# Mutations in a nanobody modelled against a Nitrosopumilus protein

The target was an archaeal Nitrosopumilus output domain-containing protein.

Target sequence: MIRYTNNDLLHKALVCLAIETALIEIGKPVYDKVLNDLFEKYHCYLTDCYEHPEYLNEVLRGLYGNSHEVIVKSIKKQLEEFSYKKPVERFLQAISQ

Starting nanobody (the binder), numbered sequentially along the chain: QVQLQESGGGLVEAGGSLRLSCLGSGLTFSSYMFGWFRQAPGKEREFVASISLSGGSTNYADSVKGRFTISRDNAKNTVYLQMSSLKPEDTAVYYCAGISKTNGTVWGQGTQVTVSS

Modelled complex:
Amino acid sequence: MIRYTNNDLLHKALVCLAIETALIEIGKPVYDKVLNDLFEKYHCYLTDCYEHPEYLNEVLRGLYGNSHEVIVKSIKKQLEEFSYKKPVERFLQAISQ
Amino acid sequence: QVQLQESGGGLVEAGGSLRLSCLGSGLTFSSYMFGWFRQAPGKEREFVASISLSGGSTNYADSVKGRFTISRDNAKNTVYLQMSSLKPEDTAVYYCAGISKTNGTVWGQGTQVTVSS
Repeated sequence: MIRYTNNDLLHKALVCLAIETALIEIGKPVYDKVLNDLFEKYHCYLTDCYEHPEYLNEVLRGLYGNSHEVIVKSIKKQLEEFSYKKPVERFLQAISQ
Repeated sequence: QVQLQESGGGLVEAGGSLRLSCLGSGLTFSSYMFGWFRQAPGKEREFVASISLSGGSTNYADSVKGRFTISRDNAKNTVYLQMSSLKPEDTAVYYCAGISKTNGTVWGQGTQVTVSS
């Protein structure tokens, strides 16, 4: 029981790091705008996107329209080697909608 | 056998600094993402900081941003947590943990940090 709960924290940390990396690679202004819109619209932070990938999707679509797919692909590239972990696979599927 | 061993914990006054180390053995260190986590008595374990495989990306809990720095030295198989401006609420057992592309997850046994007021 404890090991399952602790590993979920580790998966969440991995996913958050991947999202942050993808956004910063595009630029600090993009990173800041996404974080601001997440807070303005959903009162949440980047770490909440693990449990609520739909919030990230909606913010990215709202800011970038069809170009949001480039950002999603970058996040997927950061995480693809870890998709053997079910929670990571679930997150990847959710942001692809 | 894959193992992580934390060290560097202890008693420190508020406002002080500590550096925690996490030594890995039996693993290909560069294939792991690492994080530091902590657990105070009666509370759930929480995220503190994480670092990418290359060390190029880091992330921090809001409660420690600007005070704590995670780093890694792959040549020494070690992850560090430099803690400064310590507060009593930082009192906890600190754990390092890693996840790899092939070997799953690994957790250390923890090191106690106690910050006195």

All structures and all effects of mutations were inferred from computational predictions, not measured.

Design 1. The starting binder received M to I at position 33 (CDR1), L to A at position 53 (CDR2) and T to I at position 102 (CDR3), a set predicted to destabilize the complex. Residue 33 shifted from target A13 and L14 to target F82, which the shortened residue 53 no longer reached, and I102 found no steady partner. Binder K101 also lost its salt bridge to target E81.

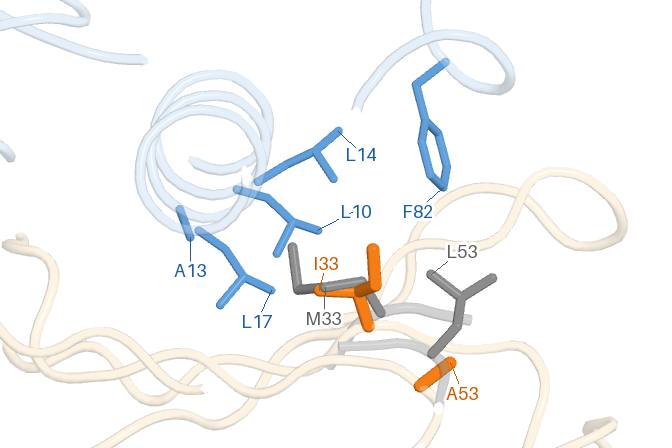
M to I at position 33 and L to A at position 53, with old side chains gray, new ones orange, and target residues including A13, L14 and F82 blue. Each close-up shows one of several predicted models, with close polar atoms joined by dashes; the text counts only contacts that most of the models share.

Design 2. S to R at position 57 (CDR2) was disfavored by the calculation. Arginine exchanged serine's hydrogen bond to target T21 for packing on that residue and a salt bridge with target E20, while binder G104 lost its backbone hydrogen bond to target Y84. The new charge pair apparently did not repay these losses.

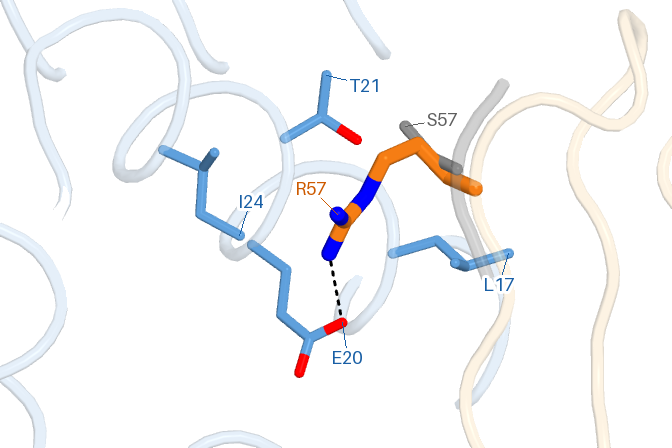
S to R at position 57, with target E20 and T21.

Design 3. Three CDR2 mutations, I to T at position 51, S to T at position 57 and N to T at position 59, were predicted to destabilize the complex. Residue 51 still only grazed target L17. T57 kept the hydrogen bond to target T21 and added packing on L17 and T21, and T59 settled more closely against target C16, L17 and E20. These gains did not explain the outcome.

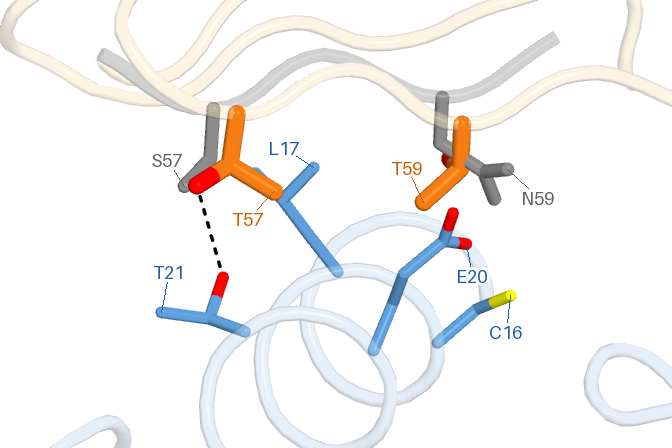
N to T at position 59 and S to T at position 57, with target C16, L17, E20 and T21.

Design 4. The calculation strongly disfavored S to N at position 50 (CDR2). Serine had lightly touched target A13 and L17, and the mutant could not be placed reliably on the target, so the cause remained unclear.

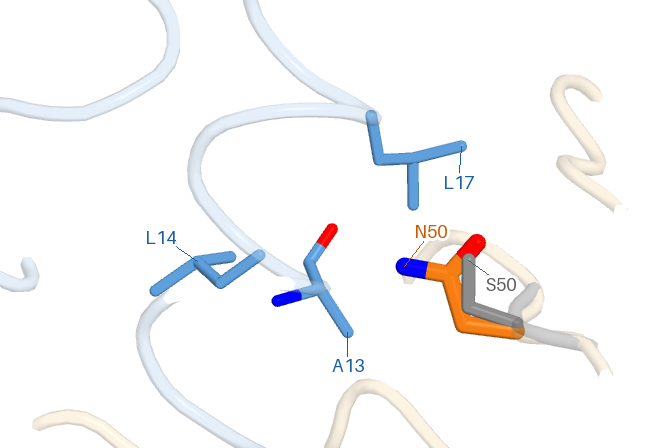
S to N at position 50, overlaid on the earlier pose beside target A13, L14 and L17.

Design 5. L to V at position 53 with I to V at position 99 (CDR3) was predicted to destabilize the complex. Both valines still packed against target F82, but V99, one carbon smaller than isoleucine, held target L10 without reaching L14. Binder G104 also lost its bond to target Y84. Poorer filling of this hydrophobic patch may have contributed.

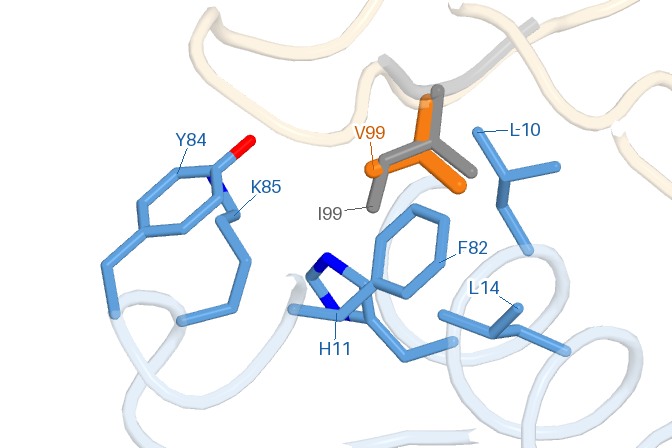
I to V at position 99, with target L10, L14 and F82.

Design 6. S to I at position 52 (CDR2) with S to F at position 100 (CDR3) was strongly disfavored. Binder S52 had brushed target L17, and S100 had made a backbone hydrogen bond to target Y84. No dependable pose emerged; either bulky replacement might have disturbed its loop.

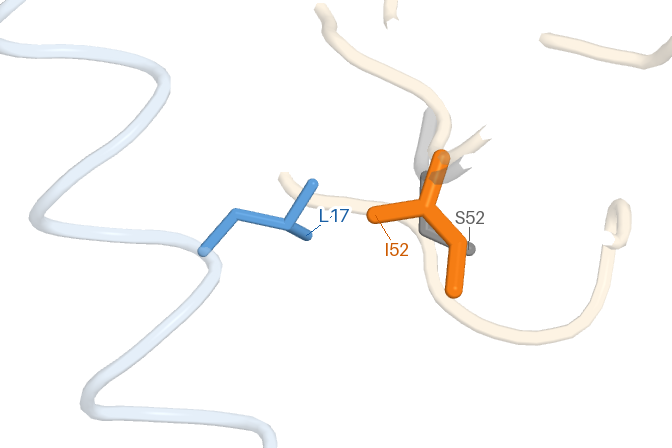
S to I at position 52, overlaid on the earlier pose beside target L17.

Design 7. S to E at position 50 with K to D at position 101 (CDR3) was predicted to destabilize the complex greatly. Lysine had packed against target E81 and F82 and formed a salt bridge with E81, which aspartate would be expected to repel. However, the mutant's pose was uncertain, and position 50 had already proved sensitive alone.

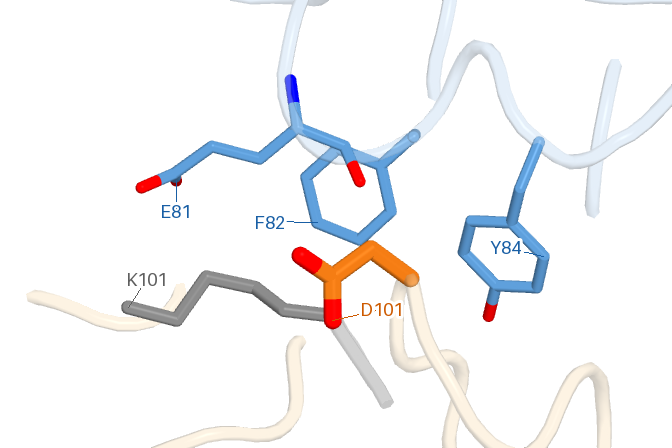
K to D at position 101, overlaid on the earlier pose beside target E81, F82 and Y84.

Design 8. S to T at position 57 with I to E at position 99 left predicted stability about unchanged. T57 kept the hydrogen bond to target T21 and added packing on L17. E99 gave up target L14 but gained hydrogen bonds to target H11 and Y84 and a salt bridge with K85. Bonds lost elsewhere, to target N7, E81 and Y84, may have offset these gains. Neither mutation was kept.

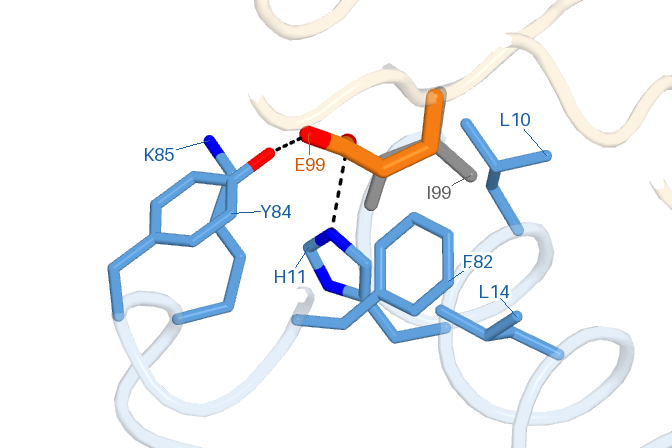
I to E at position 99, with target H11, L14, Y84 and K85.

Design 9. T to K at position 105 (CDR3) was strongly disfavored by the calculation. Threonine had hydrogen-bonded to target N7 and packed against N7 and L10. The mutant had no reliable pose, but a long, positive side chain near target K85 plausibly caused repulsion or crowding.

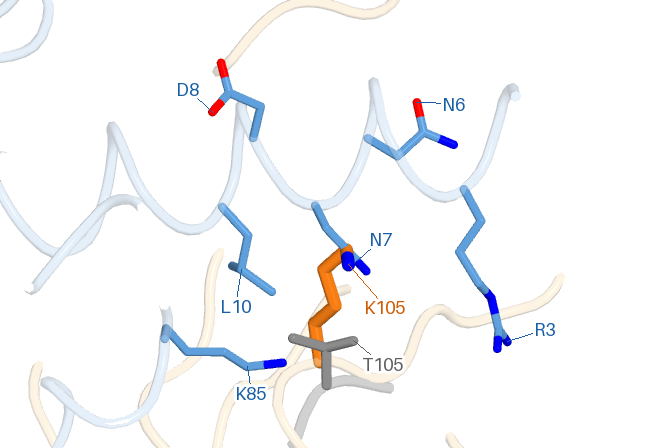
T to K at position 105, overlaid on the earlier pose beside target N7, L10 and K85.

Design 10. T to D at position 105 was predicted to stabilize the complex, and this design replaced the starting binder as the running best. Aspartate preserved the contacts with target N7 and L10 while adding a hydrogen bond to target H11 and a salt bridge with K85. The contrast with lysine suggested that this site preferred a negative charge.

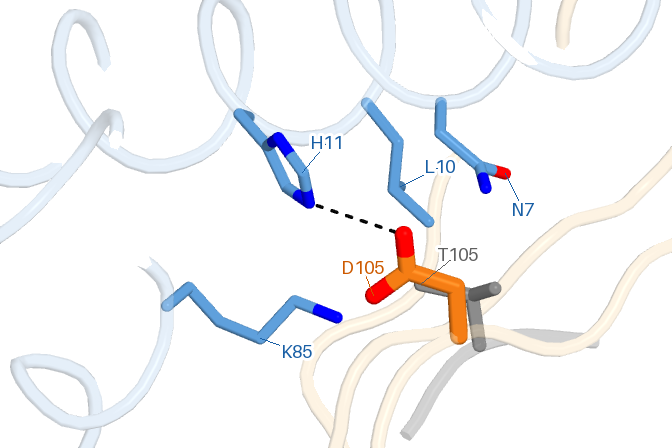
T to D at position 105, with target N7, L10, H11 and K85.

Design 11. G to S at position 104 (CDR3) was disfavored relative to the new running best. Glycine's backbone hydrogen bond to target Y84 disappeared, serine only skimmed target K85, and binder D105 lost its bond to target N7. Glycine may have allowed a loop shape less accessible to other residues.

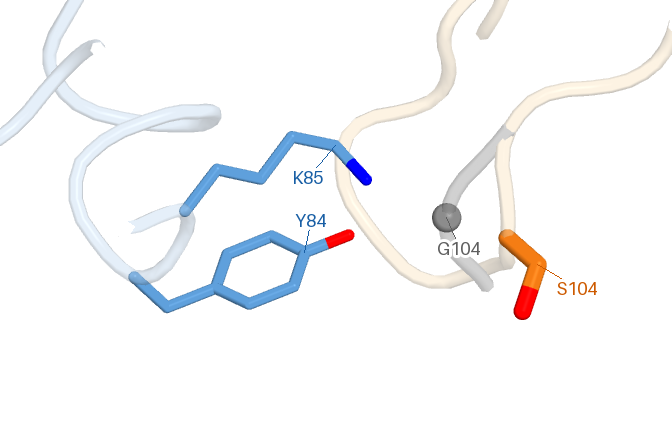
G to S at position 104, with target Y84 and K85.

Design 12. M to I at position 33 with G to P at position 104 was predicted to destabilize the complex severely. Residue 33 moved from target A13 and L14 to L17, and proline lost the backbone bond to target Y84. Binder I99 and D105 also disengaged from target F82 and N7, respectively. Rigid proline may have distorted CDR3, although its effect was not isolated.

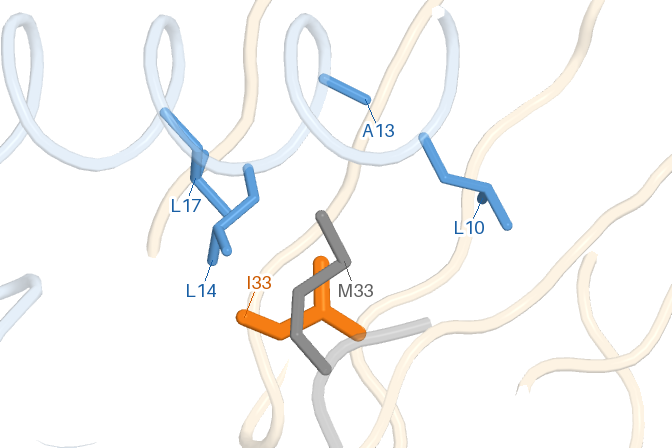
M to I at position 33, with target A13, L14 and L17.

Design 13. M to I at position 33, L to R at position 53 and N to E at position 103 (CDR3) were jointly favored and entered the running best. I33 packed against target L14 and F82 instead of A13 and L14. Where leucine had by then only grazed target F82, R53 formed a salt bridge with target E81, as binder K101 lost its own. Residue 103 went from brushing target Y84 to no steady contact. The new charge pair was a plausible contributor, but no mutation could be credited alone.

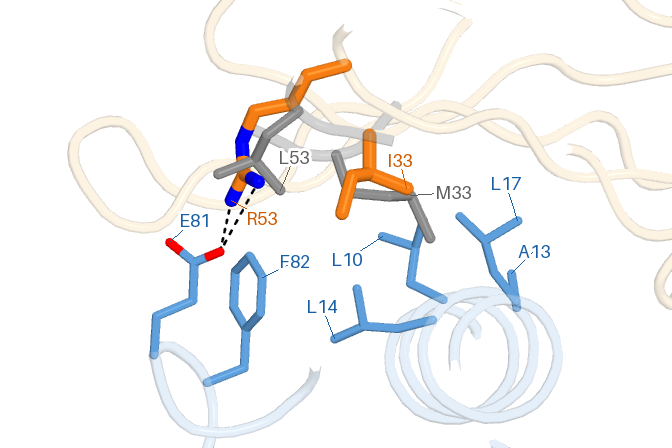
M to I at position 33 and L to R at position 53, with target L14, E81 and F82.

Design 14. F to M at position 34 (CDR1) with N to A at position 59 was predicted to stabilize the complex, and both were carried forward. Residue 34 had no steady target contact before or after. In the running best, N59 had packed against target C16, L17 and E20; alanine kept this packing but lost a hydrogen bond to E20. Binder framework residues F47 and W107 gained packing on target C16 and L9, respectively, perhaps reflecting a closer fit.

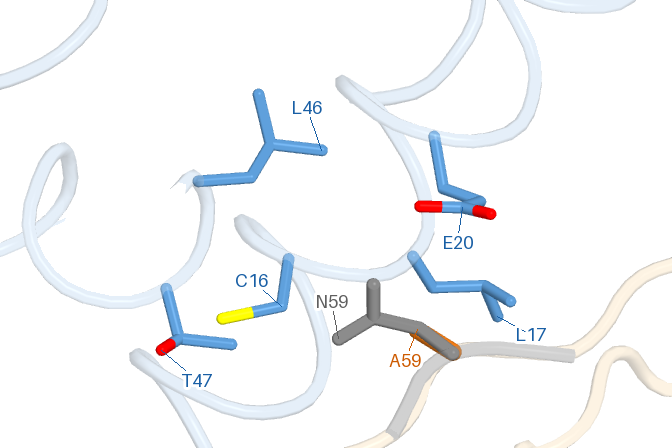
N to A at position 59, with target C16, L17 and E20.

Design 15. R to S at position 53 with I to L at position 99 was disfavored by the calculation. Serine lost the salt bridge to target E81, and leucine kept target F82 but traded L14 for K85. Binder D105 lost its salt bridge to K85, and binder I33 left F82. Removing two charge pairs probably contributed.

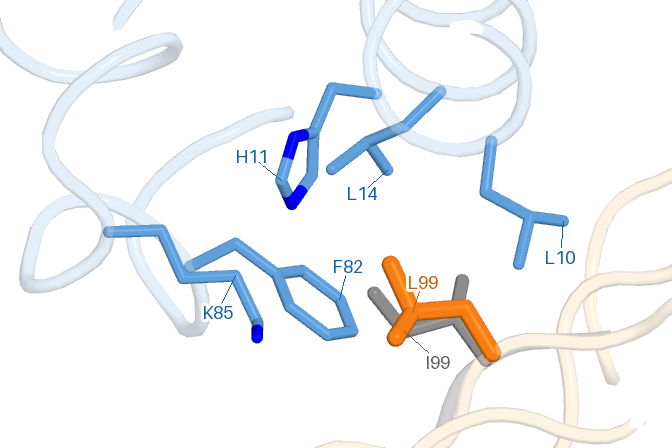
I to L at position 99, with target L14, F82 and K85.

Design 16. I to Y at position 33, S to F at position 50 and D to H at position 105 were together roughly neutral in the calculation and were not kept. Y33 added packing on target L17, and F50 replaced serine's hydrogen bond to the target A13 backbone with packing across L10, A13, L14 and L17. H105 hydrogen-bonded to target H11 but lacked the salt bridge with K85. Broader aromatic packing may have balanced the polar losses.

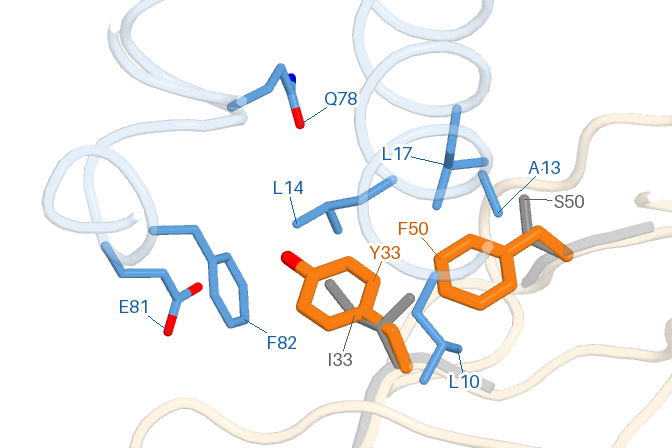
I to Y at position 33 and S to F at position 50, with target L10, A13, L14, L17 and F82.

Design 17. S to R at position 50 with G to T at position 98 (CDR3) was predicted to destabilize the complex greatly. Serine had bonded to the target A13 backbone, and glycine had lightly touched target L10. Without a trustworthy pose, a charge buried among hydrophobic residues could not be distinguished from crowding at position 98.

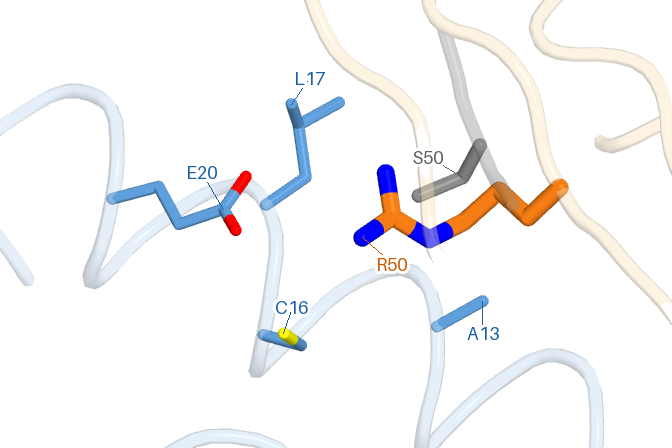
S to R at position 50, overlaid on the earlier pose beside target A13, C16, L17 and E20.

Design 18. I to L at position 33, S to N at position 52 and T to I at position 58 (CDR2) were disfavored as a set. L33 held target L14 but exchanged F82 for L17, while residues 52 and 58 stayed at the margin near target L17. Losing F82 was one possible cause.

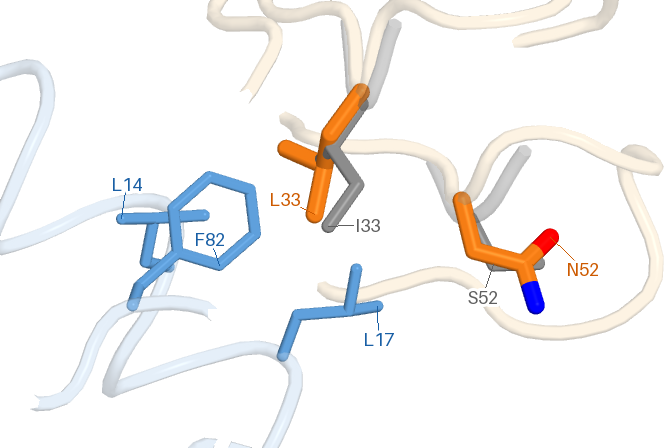
I to L at position 33 and S to N at position 52, with target L14, L17 and F82.

Design 19. S to D at position 50 made little difference to predicted stability, and the running best stood. Aspartate lost the hydrogen bond to the target A13 backbone but packed against A13 and L17. The contacts did not explain why it was tolerated when similarly sized asparagine, tested in the starting binder, was not.

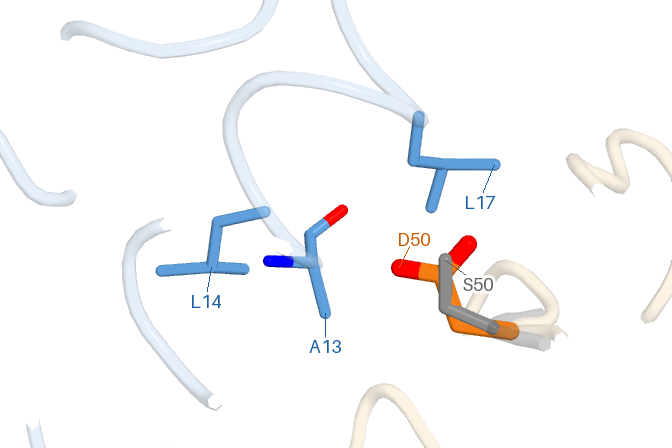
S to D at position 50, with target A13, L14 and L17.

Design 14, which also carried the mutations of designs 10 and 13, was the overall best. It was strongly favored over the starting binder, and its interface was confidently predicted.

Final sequence: QVQLQESGGGLVEAGGSLRLSCLGSGLTFSSYIMGWFRQAPGKEREFVASISRSGGSTAYADSVKGRFTISRDNAKNTVYLQMSSLKPEDTAVYYCAGISKTEGDVWGQGTQVTVSS

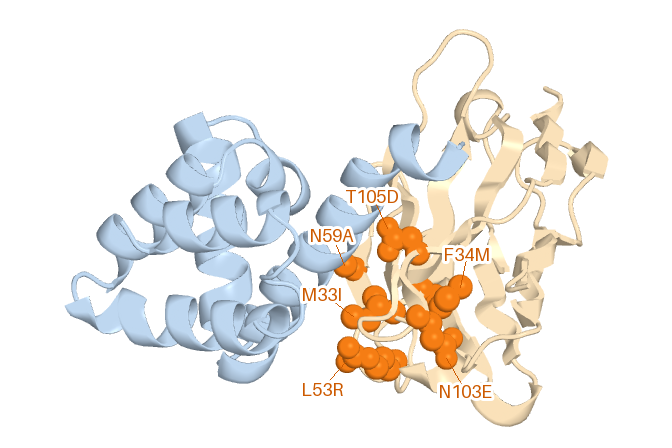
The final complex, with the target pale blue, the binder pale orange and side chains that differ from the start as orange spheres.

Overall, the predictions favored hydrophobic coverage of the target's helical surface from L9 to L17 and of its loop residue F82. Binder F37, F47, A97 and W107 covered much of the helix, and isoleucines at positions 33 and 99 each spanned target L14 and F82. Around this core, the calculation favored complementary charges: most clearly aspartate at position 105 facing target K85, and, within a combination, arginine at position 53 facing target E81. The best design also had small residues in CDR2, with S50 and S57 hydrogen-bonding to target A13 and T21, and A59 lying against target C16, L17 and E20.

Single mutations argued against lysine at position 105, arginine at 57, asparagine at 50 and serine in place of glycine at 104. Combinations argued, less directly, against proline at 104, valine or leucine at 99, and glutamate or arginine at 50. Position 50 followed no simple rule of size or charge, so the predictions supported keeping its serine.